# Designing a minibinder for a Rieske domain protein

The target is a Rieske domain-containing protein from Bacteroidota, or possibly one domain of it. The site is a patch of loops and strands with a helical residue alongside, and a 76-residue minibinder meets it with its second and third helices. All structures and outcomes here are computed predictions, with no experiment behind them.

Target sequence: MLIKIANSPEEINFNGEGIALVTLAGKQICIIRNGDNYYACSATCPHASGDLAKGYIDVLGNIVCPVHQYKFNLKNGRHTGGEPYFLKTYQVQNQKDGIFLII

Starting binder: SKLYLRLLRKVKRGLRWLRRNGYYDSPPGKFARQVIARAARMARKGASDRKIREYLAFALRRVQRDMEELAELRAA

Backbone model:
């Protein structure tokens, strides 16, 4: 399902880490801007249910949970240390007519 | 009053460091540039000084963290 979430990047309420929390189809989803790329993931950390919207993005482009500092690759959802935790990710499309999320 | 300009100058100083060290077009450099552009947009749209300062204070944390992590990588 394709959902338009904004007409432009400026309409997305990114916090000071470049993370925005949205609720779509009953799901809480983090939208992330890093460089010229957009990512999306579940707002709930798969390790201990920490709030990823309160986390940060490291210099390697991983989202870091604020509870136990678990890091997840935003491209594939894998824990960077190899533990079997998987973060649900969603595809973001940045088009001239808007920003779209595939859920 | 435009107290947010003090924080904006700190972000711009961070961007200058990132540029001098080759990171202007990297994700850390692009983030700092995007922060500056958003602060300008907030001001043009009439956002309060406090709201702009809150955003910039939060964003400056990431700009400074990026610089620290990059500096550590270069020293290793």
């Amino acid at each position: 399902m394709l959902i338009k979430i904004a007409n432009s990047p400026e309409e997305i309420n990114f916090n000071g880490e470049g993370i925005a929390l949205v609720t779509l189809a009953g799901k809480q989803i983090c939208i992330i801007r890093n460089g010229d790329n957009y990512y999306a993931c579940s707002a709930t950390c798969p390790h201990a249910s920490g709030d990823l919207a309160k986390g940060y993005i490291d210099v390697l482009g991983n989202i870091v949970c604020p509870v136990h500092q678990y890091k997840f690759n935003l491209k594939n959802g894998r824990h960077t240390g190899g533990e079997p935790y998987f973060l649900k990710t969603y595809q973001v499309q940045n088009q001239k007519d808007g920003i779209f999320l595939i859920i | 009053s435009k107290l947010y300009l003090r924080l904006l100058r700190k972000v711009k100083r961070g961007l200058r460091w990132l540029r001098r060290n080759g990171y202007y077009d990297s994700p850390p450099g692009k983030f700092a540039r995007q922060v500056i552009a958003r602060a300008a947009r907030m001001a043009r749209k009439g956002a309060s000084d406090r709201k702009i300062r809150e955003y910039l204070a939060f964003a400056l944390r990431r700009v400074q963290r990026d610089m620290e992590e990059l500096a550590e990588l270069r020293a290793a």

Each round alters the binder and is compared with the working design, meaning the best one so far.

## Round 1: Arg65Leu

What happens when leucine replaces Arg65 in helix 3? The change is predicted to impair binding severely. The arginine forms a salt bridge with target Glu17 and rests against target Tyr56, whereas the variant finds no reliable pose. Leucine probably lacks the reach and charge for this job, and Arg65 stays.

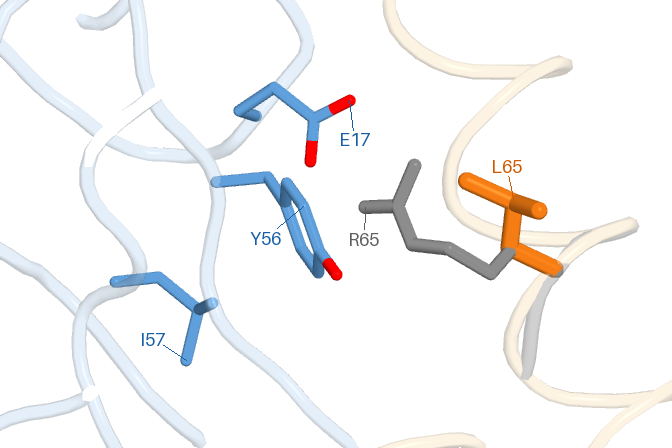
Arg65Leu laid onto the earlier pose near target Glu17, Tyr56 and Ile57, with the old side chain gray, the new one orange and target residues blue. Each close-up shows one of several predicted models, with close polar atoms joined by dashes; a bond that most other predictions lack is treated as absent in the text.

## Round 2: Leu70Tyr

How does tyrosine fare at position 70 of helix 3? It is predicted to impair binding greatly. Leu70 makes a hydrophobic contact with target Val59, but the variant cannot be placed with confidence. A larger, more polar ring may fit poorly against valine, so the leucine is kept.

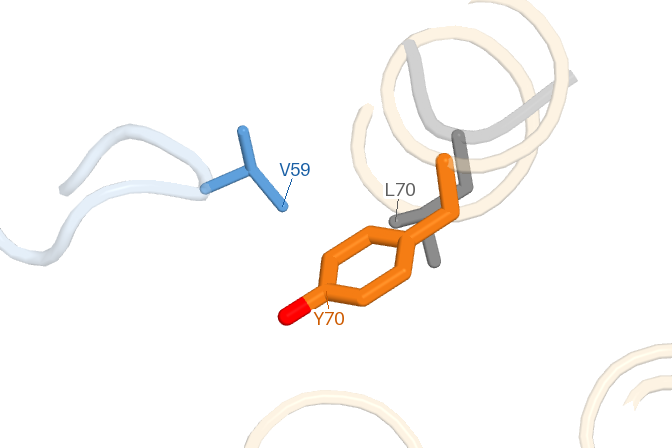
Leu70Tyr beside target Val59.

## Round 3: Asp66Gln

What does glutamine do in place of Asp66, also in helix 3? Asp66Gln is predicted to improve binding and enters the working design. Both residues touch target Val59, but glutamine adds hydrogen bonds to the backbone of target Ile57 and Asp58. Binder Arg65 also gains a bond to that Ile57 backbone. Removing a negative charge near the target's aspartate may be part of the benefit.

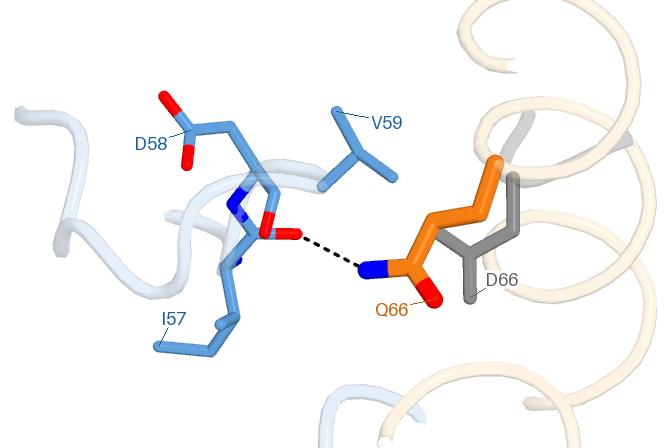
Asp66Gln with target Ile57, Asp58 and Val59.

## Round 4: Tyr55Gln

What follows from exchanging Tyr55 of helix 3 for glutamine? Binding is predicted to be badly impaired. Tyrosine lies against target Gly16, and without it no convincing pose emerges. Glycine leaves the backbone exposed, and a flat ring probably covers it better than a flexible chain. Tyr55 remains.

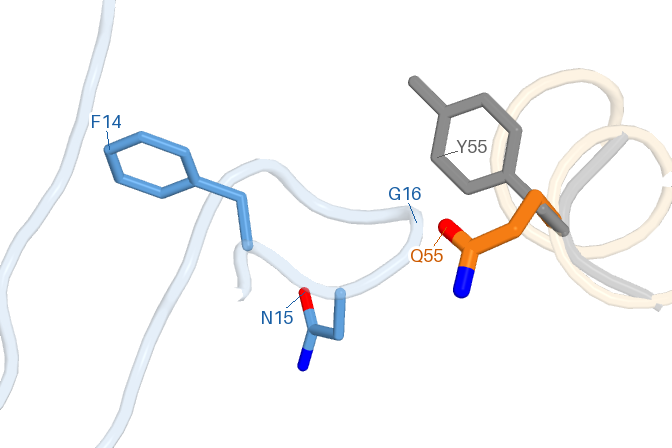
Tyr55Gln laid onto the earlier pose near target Phe14, Asn15 and Gly16.

## Round 5: Arg41His

How does histidine compare with Arg41 in helix 2? It is predicted to impair binding and is set aside. Arginine reaches target Glu10, while the shorter, mostly neutral histidine makes no lasting contact. Binder Arg38 moves its backbone bond from target Phe14 to Ile12, and binder Phe31 and Tyr55 gain packing, but these shifts apparently do not compensate.

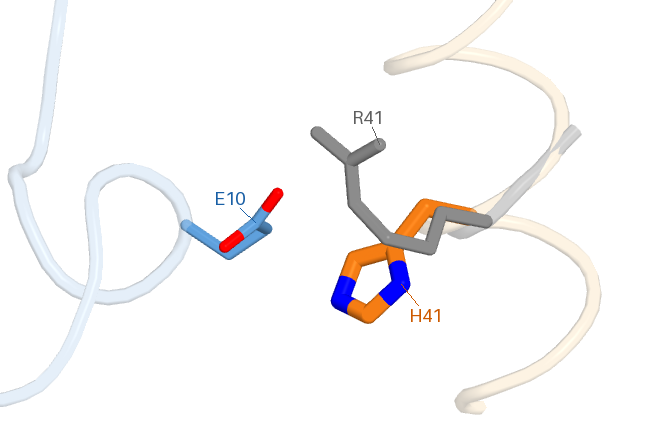
Arg41His beside target Glu10.

## Round 6: Phe31His

And histidine in place of Phe31, in the same helix? This change is predicted to improve binding and is carried forward. Phenylalanine only grazes target Gly16, Glu17 and Gly18, whereas histidine hydrogen-bonds to the Gly16 backbone. A polar ring seems better suited to this loop. Binder Arg38 also gains a bond to the backbone of target Ile12, and binder Tyr55 now touches target Asn15.

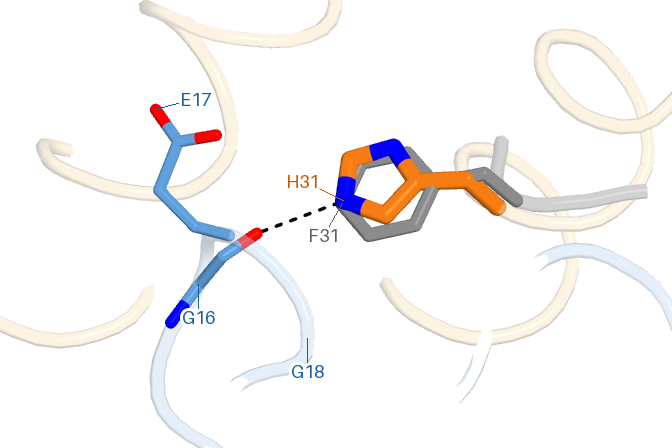
Phe31His with target Gly16, Glu17 and Gly18.

## Round 7: Met67Arg

What is the effect of arginine at position 67 in helix 3? Predicted binding is essentially unchanged. Neither methionine nor arginine keeps in contact with the target, which probably explains the indifference. The working design retains Met67.

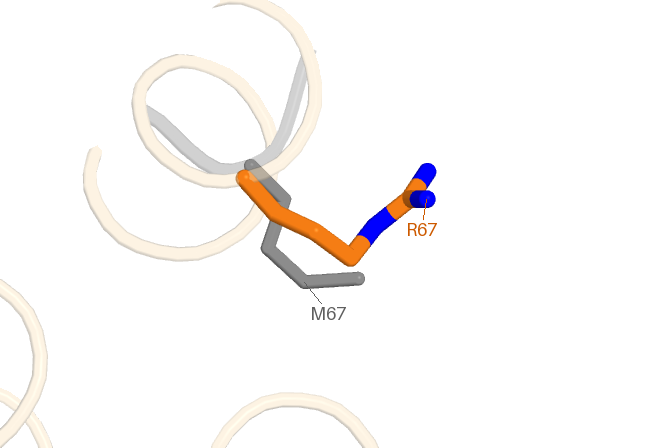
Met67Arg, with no target residue close enough to be drawn.

## Round 8: Gln34Ser

What if the binder's Gln34, in helix 2, becomes serine? The change is predicted to impair binding sharply. Glutamine lies along target Arg33 and hydrogen-bonds to the backbone of target Gly35. Serine, apparently too short, loses the bond and only brushes Arg33. Although binder Pro27 gains a contact with target Gly35, the change is dropped.

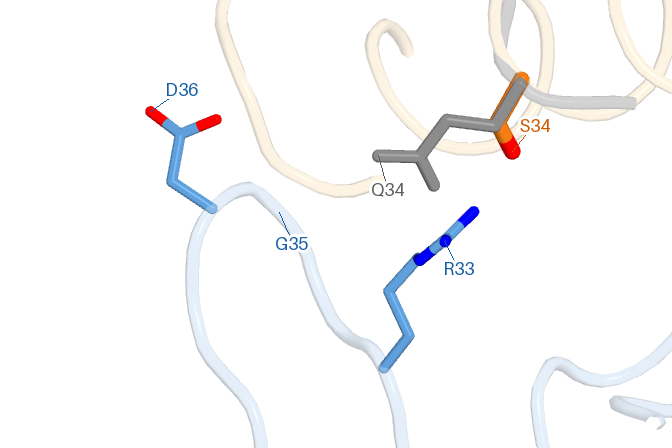
Gln34Ser with target Arg33, Gly35 and Asp36.

## Round 9: Glu69Gln

What comes of neutralizing Glu69 in helix 3 with glutamine? Binding is predicted to stay about the same. Both side chains lie against target Val59 and hydrogen-bond to its backbone, so the charge appears dispensable. With no gain, Glu69 stays.

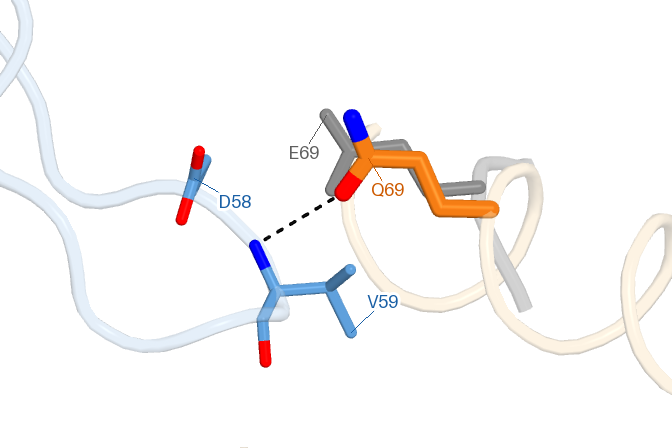
Glu69Gln near target Asp58 and Val59.

## Round 10: Arg38Lys

How does lysine perform in place of Arg38 in helix 2? It makes little difference to predicted binding, and arginine is retained. Both hydrogen-bond to target Asn13, while the accompanying backbone bond shifts from target Ile12 to Phe14. Either long, positive donor seems to serve this loop.

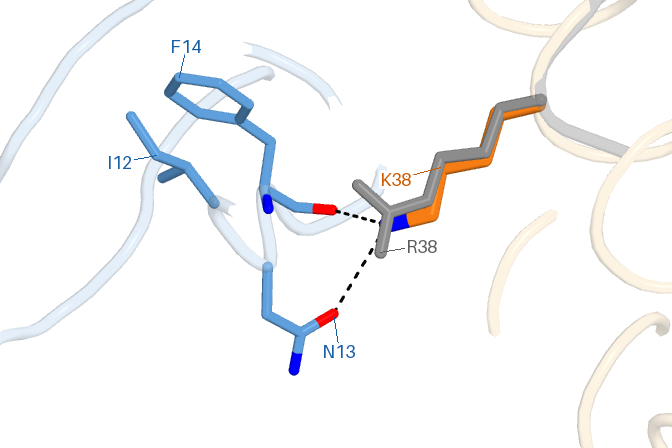
Arg38Lys with target Ile12, Asn13 and Phe14.

## Round 11: Phe58Gln and Gln64Arg

What do these two changes in helix 3 do together? The pair is predicted to improve binding, and both join the working design. Binder Phe58 rests on target Gly16, while glutamine touches target Asn15 as well and hydrogen-bonds to the Gly16 backbone. Position 64 has no lasting target contact before or after, and binder Arg65 loses its bond to target Ile57. The new hydrogen bond is a plausible contributor, but neither change is tested alone.

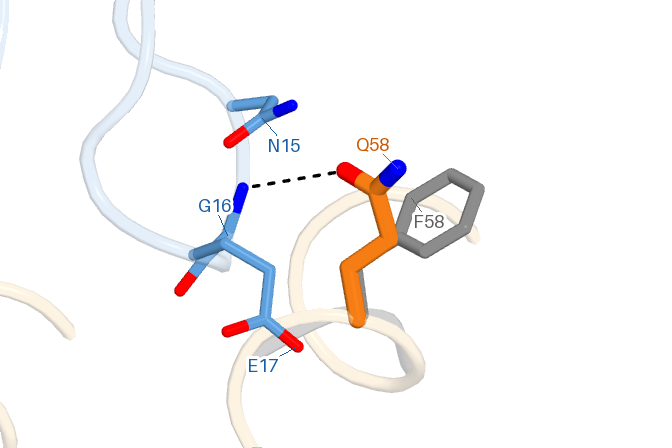
Phe58Gln with target Asn15, Gly16 and Glu17.

## Round 12: Tyr55Glu

What does glutamate do at position 55? It is predicted to impair binding heavily and is discarded. Tyrosine covers target Asn15 and Gly16, but glutamate holds no steady contact. Binder His31 and Arg38 lose backbone bonds, and binder Gln34 leaves target Arg33 while gaining a bond to target Asp36. As with Tyr55Gln, losing the ring seems to unsettle the wider interface.

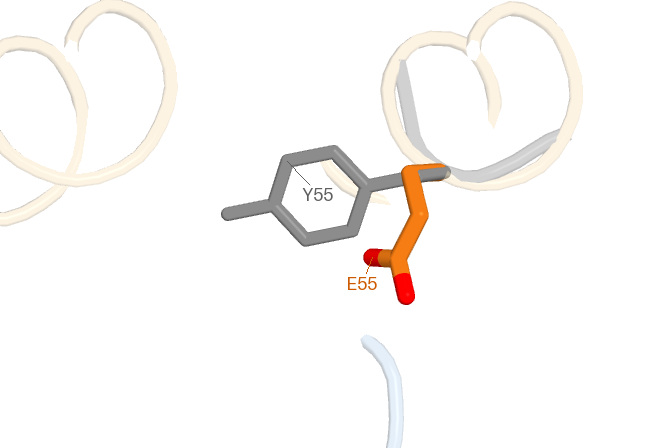
Tyr55Glu, with the old binder laid onto the new pose and no target residue close enough to be drawn.

## Round 13: Gln58Trp and Ala59Asn

What if these neighbors in the binder's helix 3 both grow? Together they are predicted to impair binding greatly, so neither is kept. Tryptophan still touches target Asn15 and Gly16 but loses glutamine's backbone bond, and asparagine only skims Gly16, where alanine sits snugly. Binder His31, Gln34 and Arg38 also lose contacts. Crowding is a possible cause, though the blame cannot be divided between the changes.

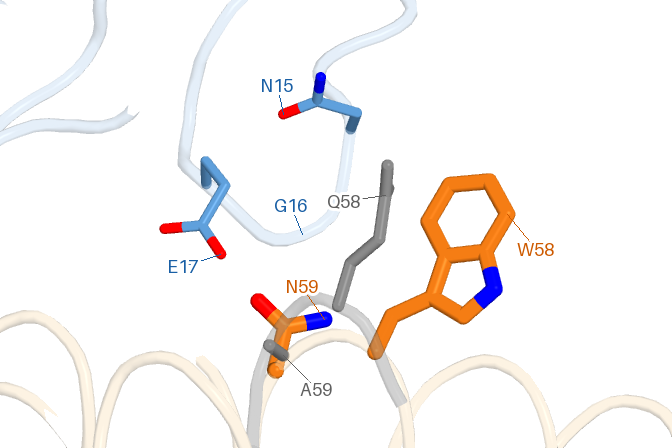
Gln58Trp and Ala59Asn with target Asn15, Gly16 and Glu17.

## Round 14: Gln66Glu

How does glutamate compare with glutamine at position 66? Binding is predicted to be severely impaired. Glutamine bonds to the backbone of target Ile57 and Asp58 and touches target Val59, while the variant has no dependable pose. Glutamate is similar in shape, but it lacks the amide donor and may be repelled by the target's Asp58. The change is not adopted.

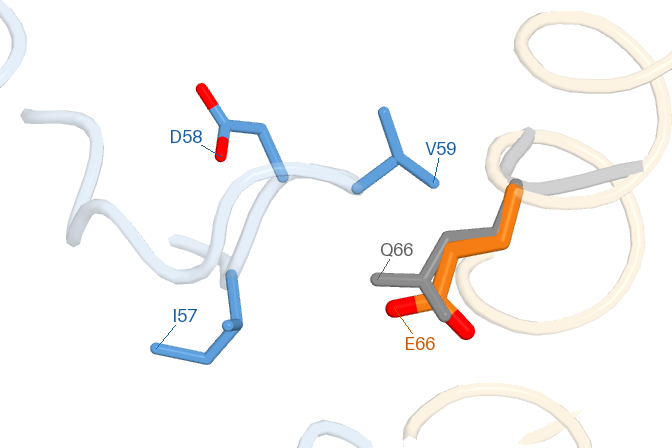
Gln66Glu laid onto the earlier pose near target Ile57, Asp58 and Val59.

## Round 15: Glu69Lys

What does reversing the charge at position 69 do? Lysine is predicted to impair binding drastically, so Glu69 remains. Glutamate touches target Val59 and bonds to its backbone, but the lysine variant cannot be docked reliably. Glutamate and glutamine both offer an oxygen to accept a hydrogen bond, and lysine's inability to do so may be the problem.

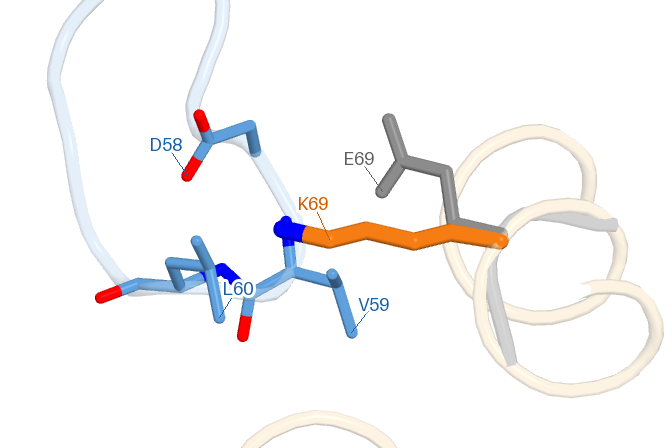
Glu69Lys laid onto the earlier pose near target Asp58, Val59 and Leu60.

## Round 16: Pro27Glu

What happens when Pro27 of helix 2 becomes glutamate? This change is predicted to impair binding strongly and is left behind. Proline touches target Asn34, and glutamate touches both that residue and target Gly35, so the contacts do not explain the result. Lost rigidity or an unwelcome charge could be responsible.

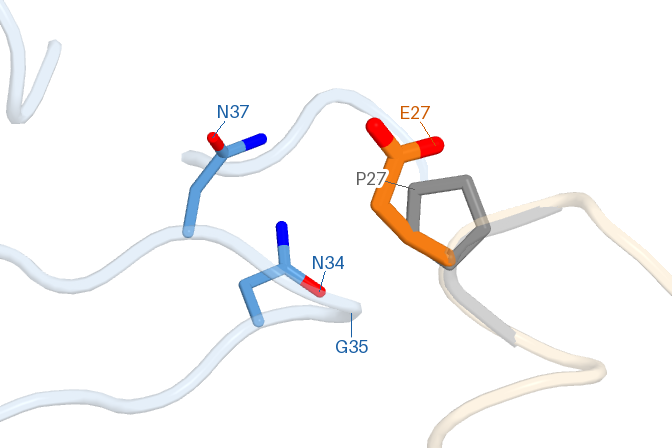
Pro27Glu with target Asn34, Gly35 and Asn37.

## Round 17: Gln66Asn

What about shortening Gln66 to asparagine? The change is predicted to improve binding and passes into the working design. Asparagine gives up glutamine's backbone bonds and only grazes target Asp58 and Val59. Binder Arg65 regains its bond to target Ile57, but binder Pro27 loses its contact with target Asn34, and binder Glu69 its bond to target Val59. These contacts do not readily explain the gain. Across the variants at position 66, a neutral amide seems to matter more than direct bonds.

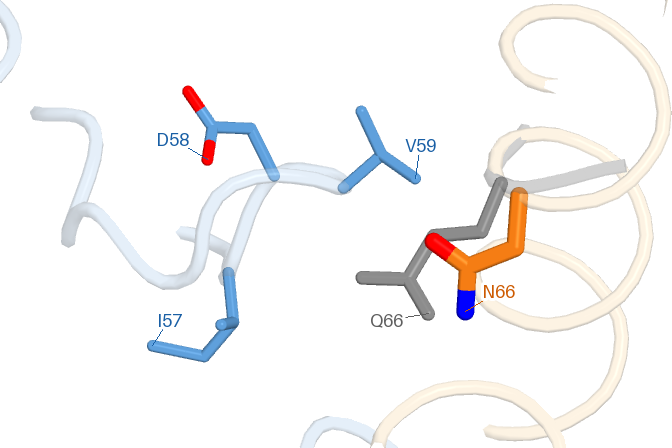
Gln66Asn with target Ile57, Asp58 and Val59.

## Round 18: Arg65Thr

How does threonine fare at position 65? It is predicted to impair binding severely, and Arg65 is kept. Arginine engages target Glu17, Tyr56 and the Ile57 backbone, while threonine holds none of them. Binder Arg61 picks up a salt bridge to target Glu17, and binder Gln58 loses touch with that residue. As with leucine, a shorter, uncharged side chain seems unable to do arginine's several jobs.

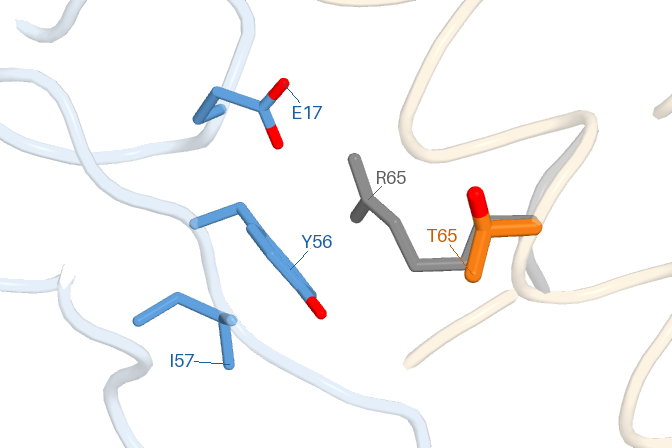
Arg65Thr with target Glu17, Tyr56 and Ile57.

## The resulting design

The best design overall comes from round 17 and differs from the start by Phe31His, Phe58Gln, Gln64Arg and Asp66Asn. It is predicted to bind far better than the starting binder, with a confidently modelled interface.

Final binder: SKLYLRLLRKVKRGLRWLRRNGYYDSPPGKHARQVIARAARMARKGASDRKIREYLAQALRRVRRNMEELAELRAA

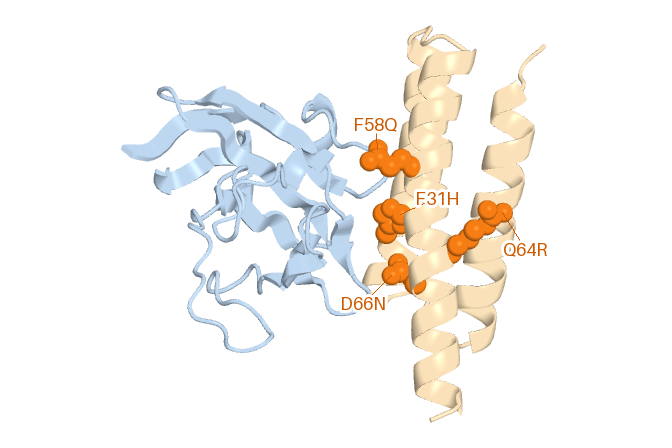
The whole final complex, with the target pale blue, the binder pale orange and side chains that differ from the start as orange spheres.

## What this target wants

Around the target's Asn15–Glu17 loop, the predictions favor an aromatic ring at binder position 55 and polar partners for the Gly16 backbone: histidine at 31 and, on evidence from paired changes only, glutamine at 58 beside a small alanine at 59.

They also favor long side chains at several binder positions: Arg65 for target Glu17 and Tyr56, Arg41 for target Glu10, Gln34 for target Arg33 and Gly35, and arginine or lysine at 38 for target Asn13. Binder Lys30 forms a salt bridge with target Asp36, and binder Arg62 engages target Glu17, Asn34 and Ile57, though neither is varied.

Near target Val59, the binder does best in the models with a neutral amide at 66, preferably asparagine, glutamate or glutamine at 69, and leucine at 70. The predictions argue against acids at binder positions 27, 55 and 66, lysine at 69, tyrosine at 70, enlarging 58 and 59 together, and shortening the side chains at 34, 41 or 65.